Biochemist: The target is the CRISPR type III-B/RAMP module-associated protein Cmr5, from the Nitrospinae/Tectomicrobia group.

Target sequence: MKAEPVLAKLNELRKDAEGEGGVEEEALYHAFCFVSYEAGPFGEFVEKGKAPAGKKGVPPGARARAYLDALEGLREEVAGDEGGMEFIALDRAAGFIARTLGDFQAYLNEAGEGR

Starting minibinder: GLKDVKEAMKPFIPLAVAEREKSLGKGLSAEEFAEKAQKIIEVEKAKFLEKLKANPNITEAEVKKLVKIFEGRAQRQAKFELLNFIEAQ

Here is the predicted structure of the unmutated complex.
């Protein structure tokens, strides 16, 4: 599967969630920014199934886990359509973040968006 | 209404208490934790009721699906806000 449609769908979900003010909106925002910042490794994960190489990140904190939990919850809301791009985008973003959770936490710390 | 939401969220109160204990157990008493969680749930209930008003011809199956979605979102939101409050101490 090509990564471009996955990224585009994730961005569409982020835009659709703007203004909701909940953890789901924040999770979509940060997930999209993180996977875009990591577009090379994310692309290899989506297109080739290559597990991302972990960096020496910070220990994952509660905020990184909360956003991952929100992405997984959003995926479950659409689990009845596992062939749909909405499910695929959430599943691939959650899967990538779960395997790079320390790097995601480091991103959140650097971005200052973890408010 | 509110009674239905409170029944659906009953398992959440023990989870919120356990999360407080995992997050150091300081800054909030068990009563304060439960009180904040209840306020967050009331906000999510208002969102849920607004969705119901927007769909006056909604089916029973659709209502059940929305209740499940509400329960998950309310639990995650309460956990997230309480976490943010504890970390801000």
């Amino acid at each position: 599967m090509k990564a471009e449609p996955v990224l585009a769908k994730l961005n569409e979900l982020r835009k659709d969630a703007e203004g909701e003010g909940g953890v789901e909106e924040e999770a979509l925002y940060h997930a999209f920014c993180f996977v875009s910042y990591e577009a090379g490794p994310f692309g290899e994960f989506v297109e080739k199934g290559k597990a991302p190489a972990g960096k020496k990140g910070v220990p994952p904190g509660a905020r990184a886990r909360a956003y991952l939990d929100a992405l997984e919850g959003l995926r479950e809301e659409v689990a009845g359509d596992e062939g749909g791009m909405e499910f695929i985008a959430l599943d691939r973003a959650a899967g990538f973040i779960a395997r790079t959770l320390g790097d995601f936490q480091a991103y959140l710390n650097e971005a200052g968006e973890g408010r | 209404g509110l009674k239905d939401v409170k029944e659906a969220m009953k398992p959440f109160i023990p989870l919120a208490v356990a999360e407080r204990e995992k997050s150091l157990g300081k800054g909030l008493s068990a009563e304060e934790f439960a009180e904040k969680a209840q306020k967050i749930i009331e906000v999510e209930k208002a969102k849920f009721l607004e969705k119901l008003k927007a769909n006056p011809n909604i089916t029973e199956a659709e209502v059940k699906k929305l209740v499940k979605i509400f329960e998950g979102r309310a639990q995650r939101q309460a956990k997230f806000e309480l976490l943010n409050f504890i970390e801000a101490q």

Structural biologist: Every structure and binding outcome discussed here is a computed prediction, not a measurement.

Biochemist: The first trial gives the binder arginine in place of Lys65, glutamate in place of Arg76 and glutamine in place of Asn84. Lys65 grazes target Glu77, Arg76 salt-bridges target Glu24 and Glu77, and Asn84 hydrogen-bonds to target Arg63. What does this do to binding?

Structural biologist: It greatly weakens predicted binding, leaving no reliable pose. Glutamate at 76 probably repels the target's glutamates, though no mutation is isolated.

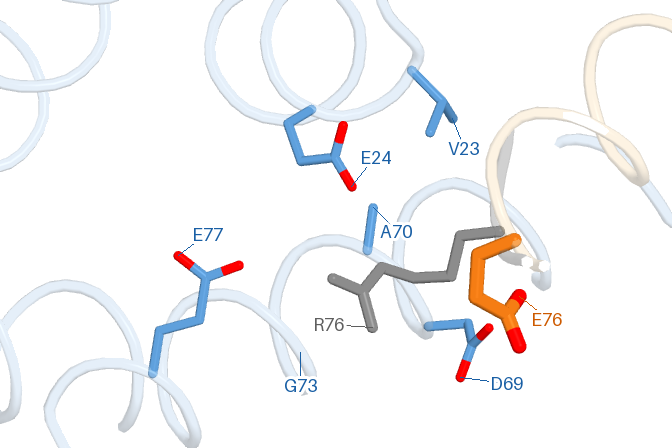
Glutamate (new, orange) in place of binder Arg76 (old, gray), with target residues in blue, including Glu24 and Glu77. Dashes in these pictures mark polar contacts in a single prediction; the description keeps to bonds found in a majority of the models.

Biochemist: Again from the start, take tyrosine in place of both Lys47, which has no steady contact, and the salt-bridging Arg76, plus alanine in place of Asn84, the partner of target Arg63. Would you expect that to destabilise the complex?

Structural biologist: Yes, severely, and the prediction gives no dependable placement. Tyrosine is neutral, so losing the positive charge at 76 may hurt even without repulsion.

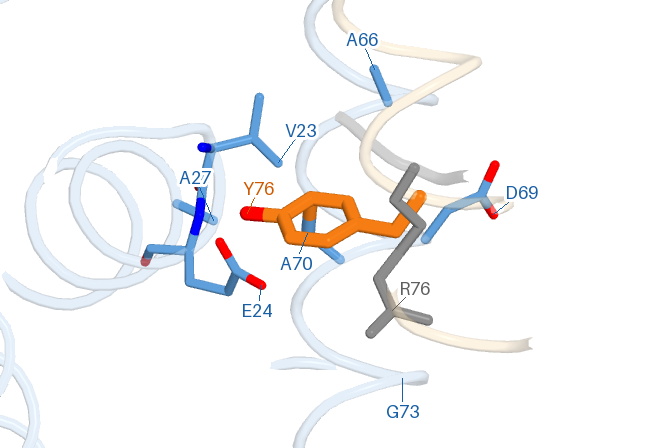
Tyrosine in place of binder Arg76, with target Glu24, Asp69 and Ala70.

Biochemist: Next come proline in place of Arg73, glutamine in place of Phe80 and phenylalanine in place of Leu83. Arg73 salt-bridges target Glu77, Phe80 rests against target Val23, Glu26 and Tyr67, and Leu83 meets target Ala62. Could you check whether the target gets a stronger partner?

Structural biologist: No, a much weaker one is predicted, with no settled pose. Proline may disrupt the binder's third helix, while glutamine gives up a broad hydrophobic face.

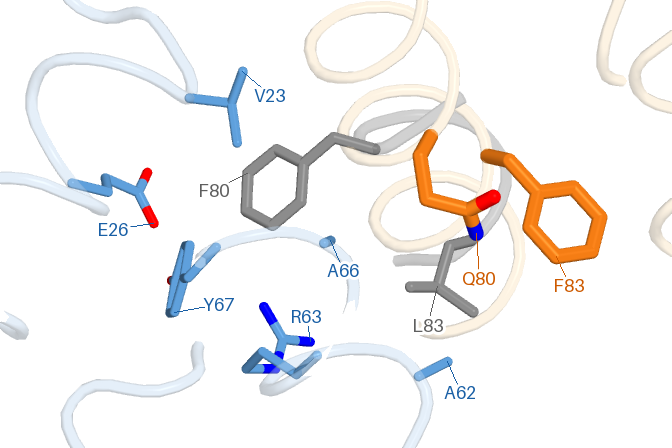
Glutamine in place of binder Phe80 and phenylalanine in place of Leu83, with target Val23, Ala62 and Tyr67.

Biochemist: Consider glutamate in place of Leu49, asparagine in place of Gln77 and serine in place of Asn84. Leu49 has no steady contact, Gln77 touches target Gly22 and hydrogen-bonds to target Val23's backbone, and Asn84 engages target Arg63. Does stronger binding result?

Structural biologist: Yes, predicted binding strengthens, making this the incumbent, the design we build on. Asn77 keeps the backbone bond and adds a hydrogen bond to target Glu24, while binder Lys47 gains one to target Glu20's backbone. These may outweigh the bond lost at 84.

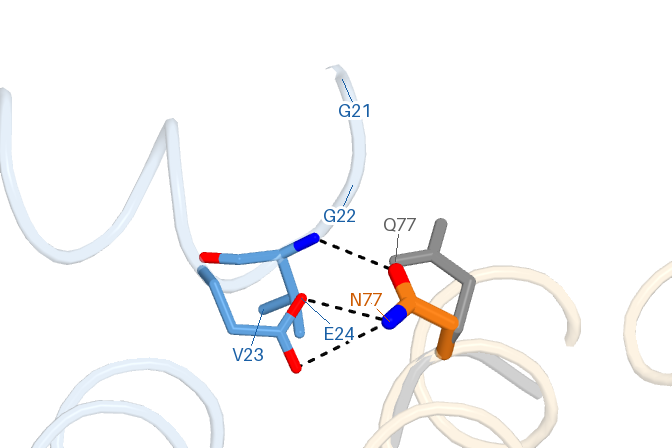
Asparagine in place of binder Gln77, with target Val23 and Glu24.

Biochemist: Now take isoleucine in place of Val17, asparagine in place of Lys47 and arginine in place of Lys65. Val17 lacks steady contact, Lys47 holds that new bond, and Lys65 grazes target Glu77. Is this a weaker or stronger partner?

Structural biologist: Stronger, as modelled, so it becomes the incumbent. The bond at 47 disappears, but binder Leu2 settles against target Leu74, Glu77 and Val78. The mutated residues' own contacts don't explain the gain.

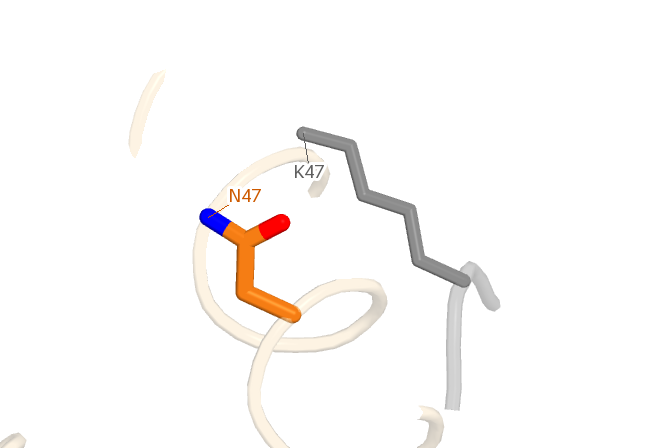
Asparagine in place of binder Lys47, with no target residue close enough to draw.

Biochemist: The next trial has methionine in place of Leu2, asparagine in place of Ser84 and tyrosine in place of Glu87. Leu2 touches that patch and target Glu86, while Ser84 brushes target Arg63 and Glu87 salt-bridges it. What happens to binding?

Structural biologist: Predicted binding strengthens greatly, and all three mutations carry forward. Met2 only skims target Glu77, Asn84 regains its hydrogen bond, and Tyr87 lies against target Arg115. Binder Arg73 also adds a salt bridge to target Glu20. The added polar contacts may help, but no single mutation can take the credit.

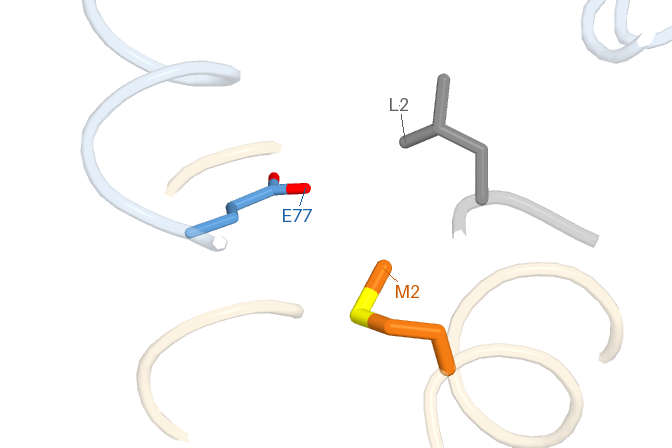
Methionine in place of binder Leu2, with target Glu77.

Biochemist: Suppose we have serine in place of Lys6, alanine in place of Arg73 and methionine in place of Tyr87. Both basic residues salt-bridge target Glu20, Arg73 also pairs with target Glu77, and Tyr87 touches target Arg115. Would you expect a less stable complex?

Structural biologist: Yes, far less stable in the prediction, with no trustworthy pose. Removing two positive charges facing an acidic surface is the likely reason.

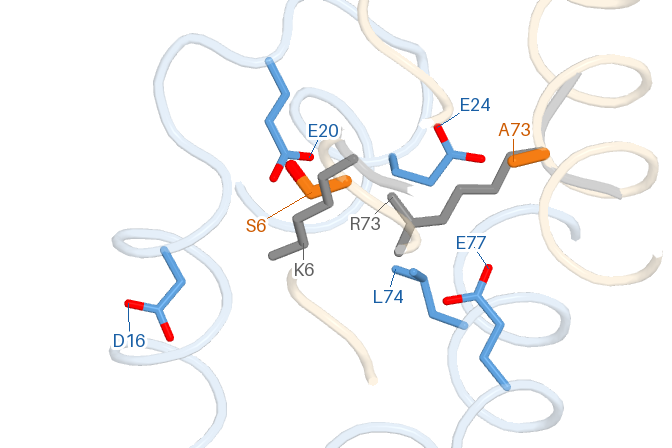
Serine in place of binder Lys6 and alanine in place of Arg73, with target Glu20, Glu24 and Glu77.

Biochemist: At the same two salt-bridging positions, take glycine in place of Lys6 and isoleucine in place of Arg73. Add leucine in place of Phe80, which now touches target Val23, Glu26, Arg63, Ala66 and Tyr67. Could you check whether that makes a stronger partner?

Structural biologist: No, it is modelled as far weaker and cannot be placed reliably. The charges are again missing, and leucine may cover the patch less well than a ring.

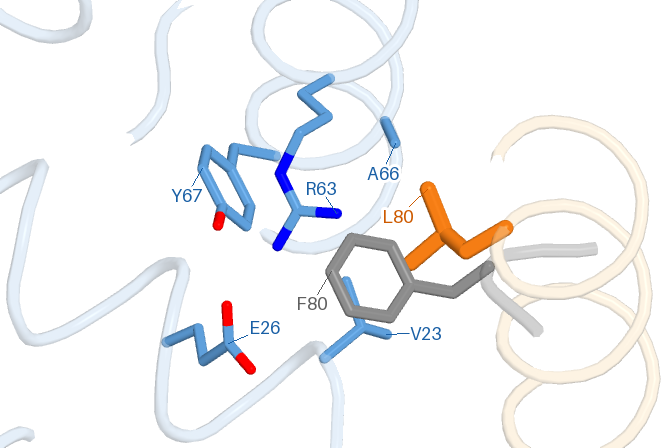
Leucine in place of binder Phe80, with target Val23, Ala66 and Tyr67.

Biochemist: Next are phenylalanine in place of Arg20, alanine in place of Asn77 and glutamate in place of Tyr87. Arg20 has no steady contact, Asn77 hydrogen-bonds to target Val23 and Glu24, and Tyr87 meets target Arg115. Does this bind more strongly than the incumbent?

Structural biologist: No, predicted binding weakens. Glu87 salt-bridges target Arg63, but neither Phe20 nor Ala77 holds a contact. Losing Asn77's hydrogen bonds is a plausible cause.

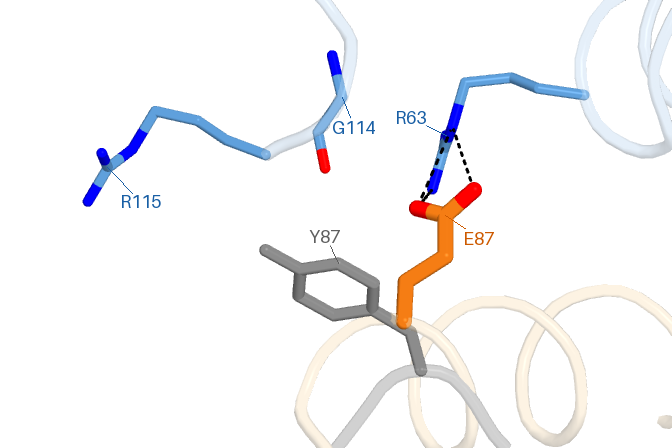
Glutamate in place of binder Tyr87, with target Arg63 and Arg115.

Biochemist: Consider leucine in place of Met2, alanine in place of Ile69 and methionine in place of Leu83. Met2 skims target Glu77, Ile69 leans on it, and Leu83 touches target Ala62. Is this partner weaker or stronger?

Structural biologist: Apparently neither, by prediction, so the incumbent stays. Leu2 and Ala69 both touch target Glu77, and Met83 reaches target Ala62 and Arg63. These positions seem to tolerate other nonpolar side chains.

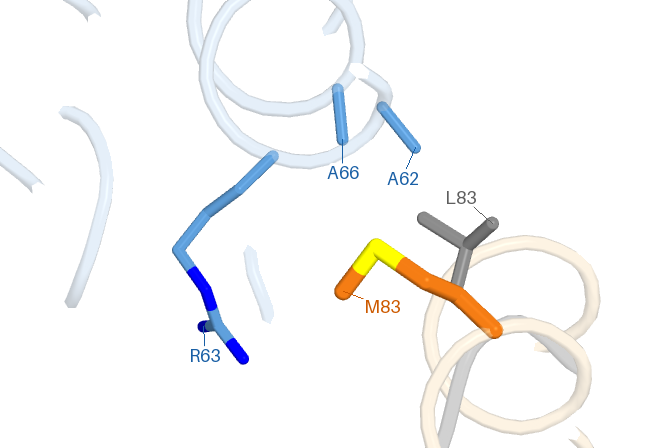
Methionine in place of binder Leu83, with target Ala62 and Arg63.

Biochemist: Now take lysine in place of Arg65, arginine in place of Lys68 and glutamate in place of Tyr87. Arg65 grazes target Glu77, Lys68 lacks steady contact, and Tyr87 meets target Arg115. What does that do to binding?

Structural biologist: Nothing notable; predicted binding holds steady and the incumbent remains. Lys65 and Arg68 hold no contact, while Glu87 salt-bridges target Arg63, apparently a fair trade. The earlier loss with Glu87 therefore more likely came from Ala77 or Phe20.

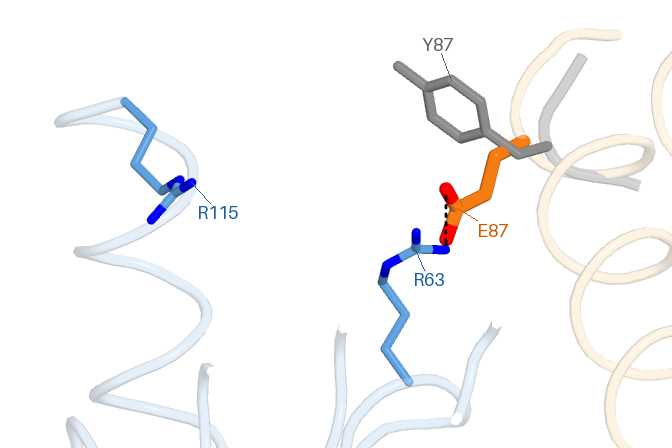
Glutamate in place of binder Tyr87, with target Arg63 and Arg115.

Biochemist: Another trial has glutamate in place of Ile13, phenylalanine in place of Arg76 and glutamine in place of Phe80. Ile13 covers target Gly21 and Gly22, Arg76 bridges target Glu24 and Glu77, and Phe80 occupies the patch around target Tyr67. Would you expect destabilisation?

Structural biologist: Yes, a large one is predicted, and no clear pose emerges. Salt bridges and nonpolar packing are probably lost together.

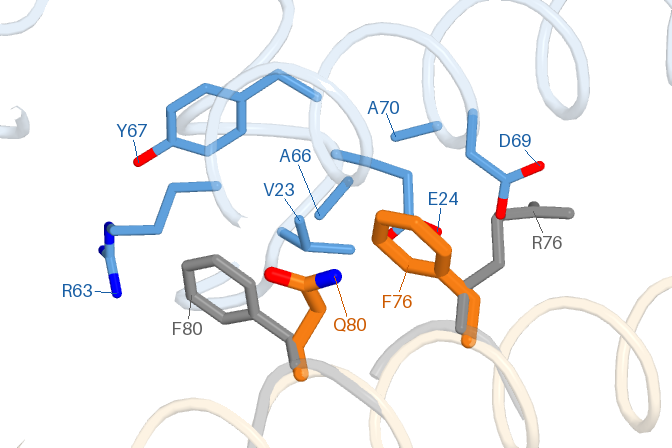
Phenylalanine in place of binder Arg76 and glutamine in place of Phe80, with target Val23, Glu24 and Tyr67.

Biochemist: Take glycine in place of Lys6, alanine in place of Leu83 and leucine in place of Tyr87. The old residues contact target Glu20, Ala62 and Arg115, respectively. Could you check whether this partner is stronger?

Structural biologist: No, it is predicted to be weaker. Gly6 only brushes target Glu20, Ala83 and Leu87 hold no contact, and binder Arg76 loses its bridge to target Glu77. Several modest losses probably add up.

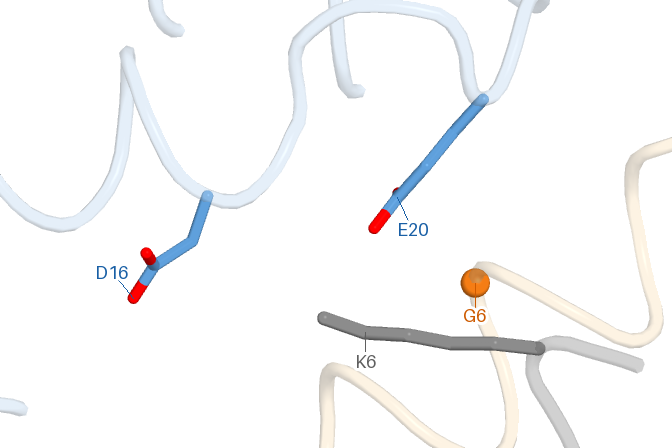
Glycine in place of binder Lys6, with target Asp16 and Glu20.

Biochemist: Next come leucine in place of Ile13, serine in place of Arg76 and glutamate in place of Asn84. The old residues engage the target's loop glycines, its Glu24 and Glu77, and its Arg63, respectively. Does stronger binding result?

Structural biologist: No, computed binding weakens sharply, without a dependable pose. Serine cannot replace the salt bridges, which fits every earlier replacement of Arg76, although none came alone.

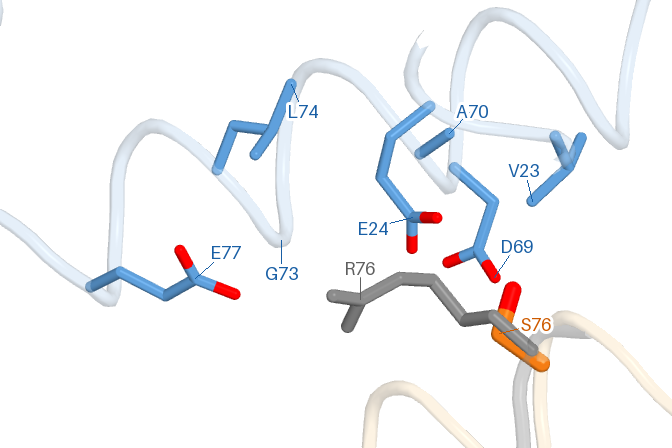
Serine in place of binder Arg76, with target Glu24, Asp69 and Glu77.

Biochemist: Consider leucine in place of Met2, histidine in place of Lys6 and glutamate in place of Ile13. Met2 skims target Glu77, Lys6 salt-bridges target Glu20, and Ile13 covers target Gly21 and Gly22. Weaker or stronger?

Structural biologist: Far weaker, as modelled, even though Leu2 regains the patch around target Leu74. His6 touches target Glu20 without a salt bridge, binder Arg73 loses its own bridge there, and Glu13 holds no contact. This acidic loop probably disfavours a more negative partner.

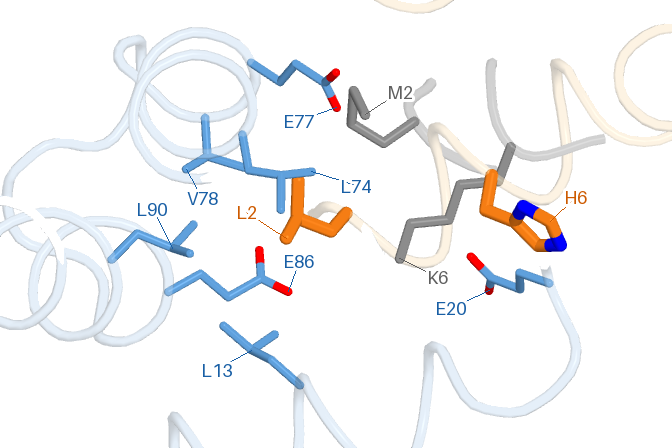
Leucine in place of binder Met2 and histidine in place of Lys6, with target Glu20, Leu74 and Glu77.

Biochemist: Now take glutamate in place of both Arg73 and Asn84, and leucine in place of Phe80. Arg73 bridges target Glu20 and Glu77, Asn84 hydrogen-bonds to target Arg63, and Phe80 occupies the patch around target Tyr67. What happens to binding?

Structural biologist: Predicted binding weakens greatly, with no credible placement. Charge reversal at 73 likely brings repulsion, and losing the aromatic ring may compound it.

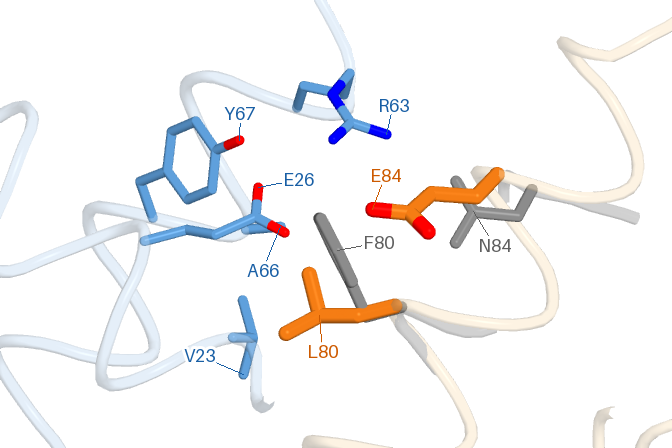
Leucine in place of binder Phe80 and glutamate in place of Asn84, with target Val23, Arg63 and Tyr67.

Biochemist: Which design is best overall?

Structural biologist: The one from the sixth trial, predicted to bind far better than the start. It carries Met2, Ile17, Asn47, Glu49, Arg65, Asn77 and Tyr87, with Asn84 restored.

Final sequence: GMKDVKEAMKPFIPLAIAEREKSLGKGLSAEEFAEKAQKIIEVEKANFEEKLKANPNITEAEVKRLVKIFEGRAQRNAKFELLNFIYAQ

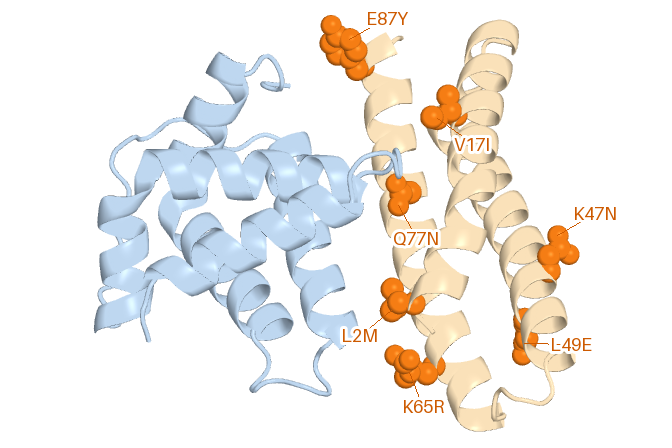
The whole final complex, with the target pale blue, the binder pale orange and side chains that differ from the start as orange spheres.

Biochemist: So what does this target want from a binder?

Structural biologist: Mutations always came in groups, so individual roles are inferred. The predictions favor positive side chains, binder Lys6, Arg73 and Arg76, facing target Glu20, Glu24 and Glu77. They also favor aromatic Phe80 against target Val23, Ala66 and Tyr67, and nonpolar Ile13 over the target's loop glycines. Short amides suit the hydrogen-bonding positions: Asn77 for target Val23 and Glu24, and Asn84 for target Arg63.

The binder has more latitude elsewhere, accepting methionine or leucine at 2 and 83, isoleucine or alanine at 69, and tyrosine or glutamate at 87. The predictions argue against removing or reversing the three positive charges, giving up the ring at 80, putting glutamate at 13, trimming 77 or 83 to alanine, or placing proline in the third helix.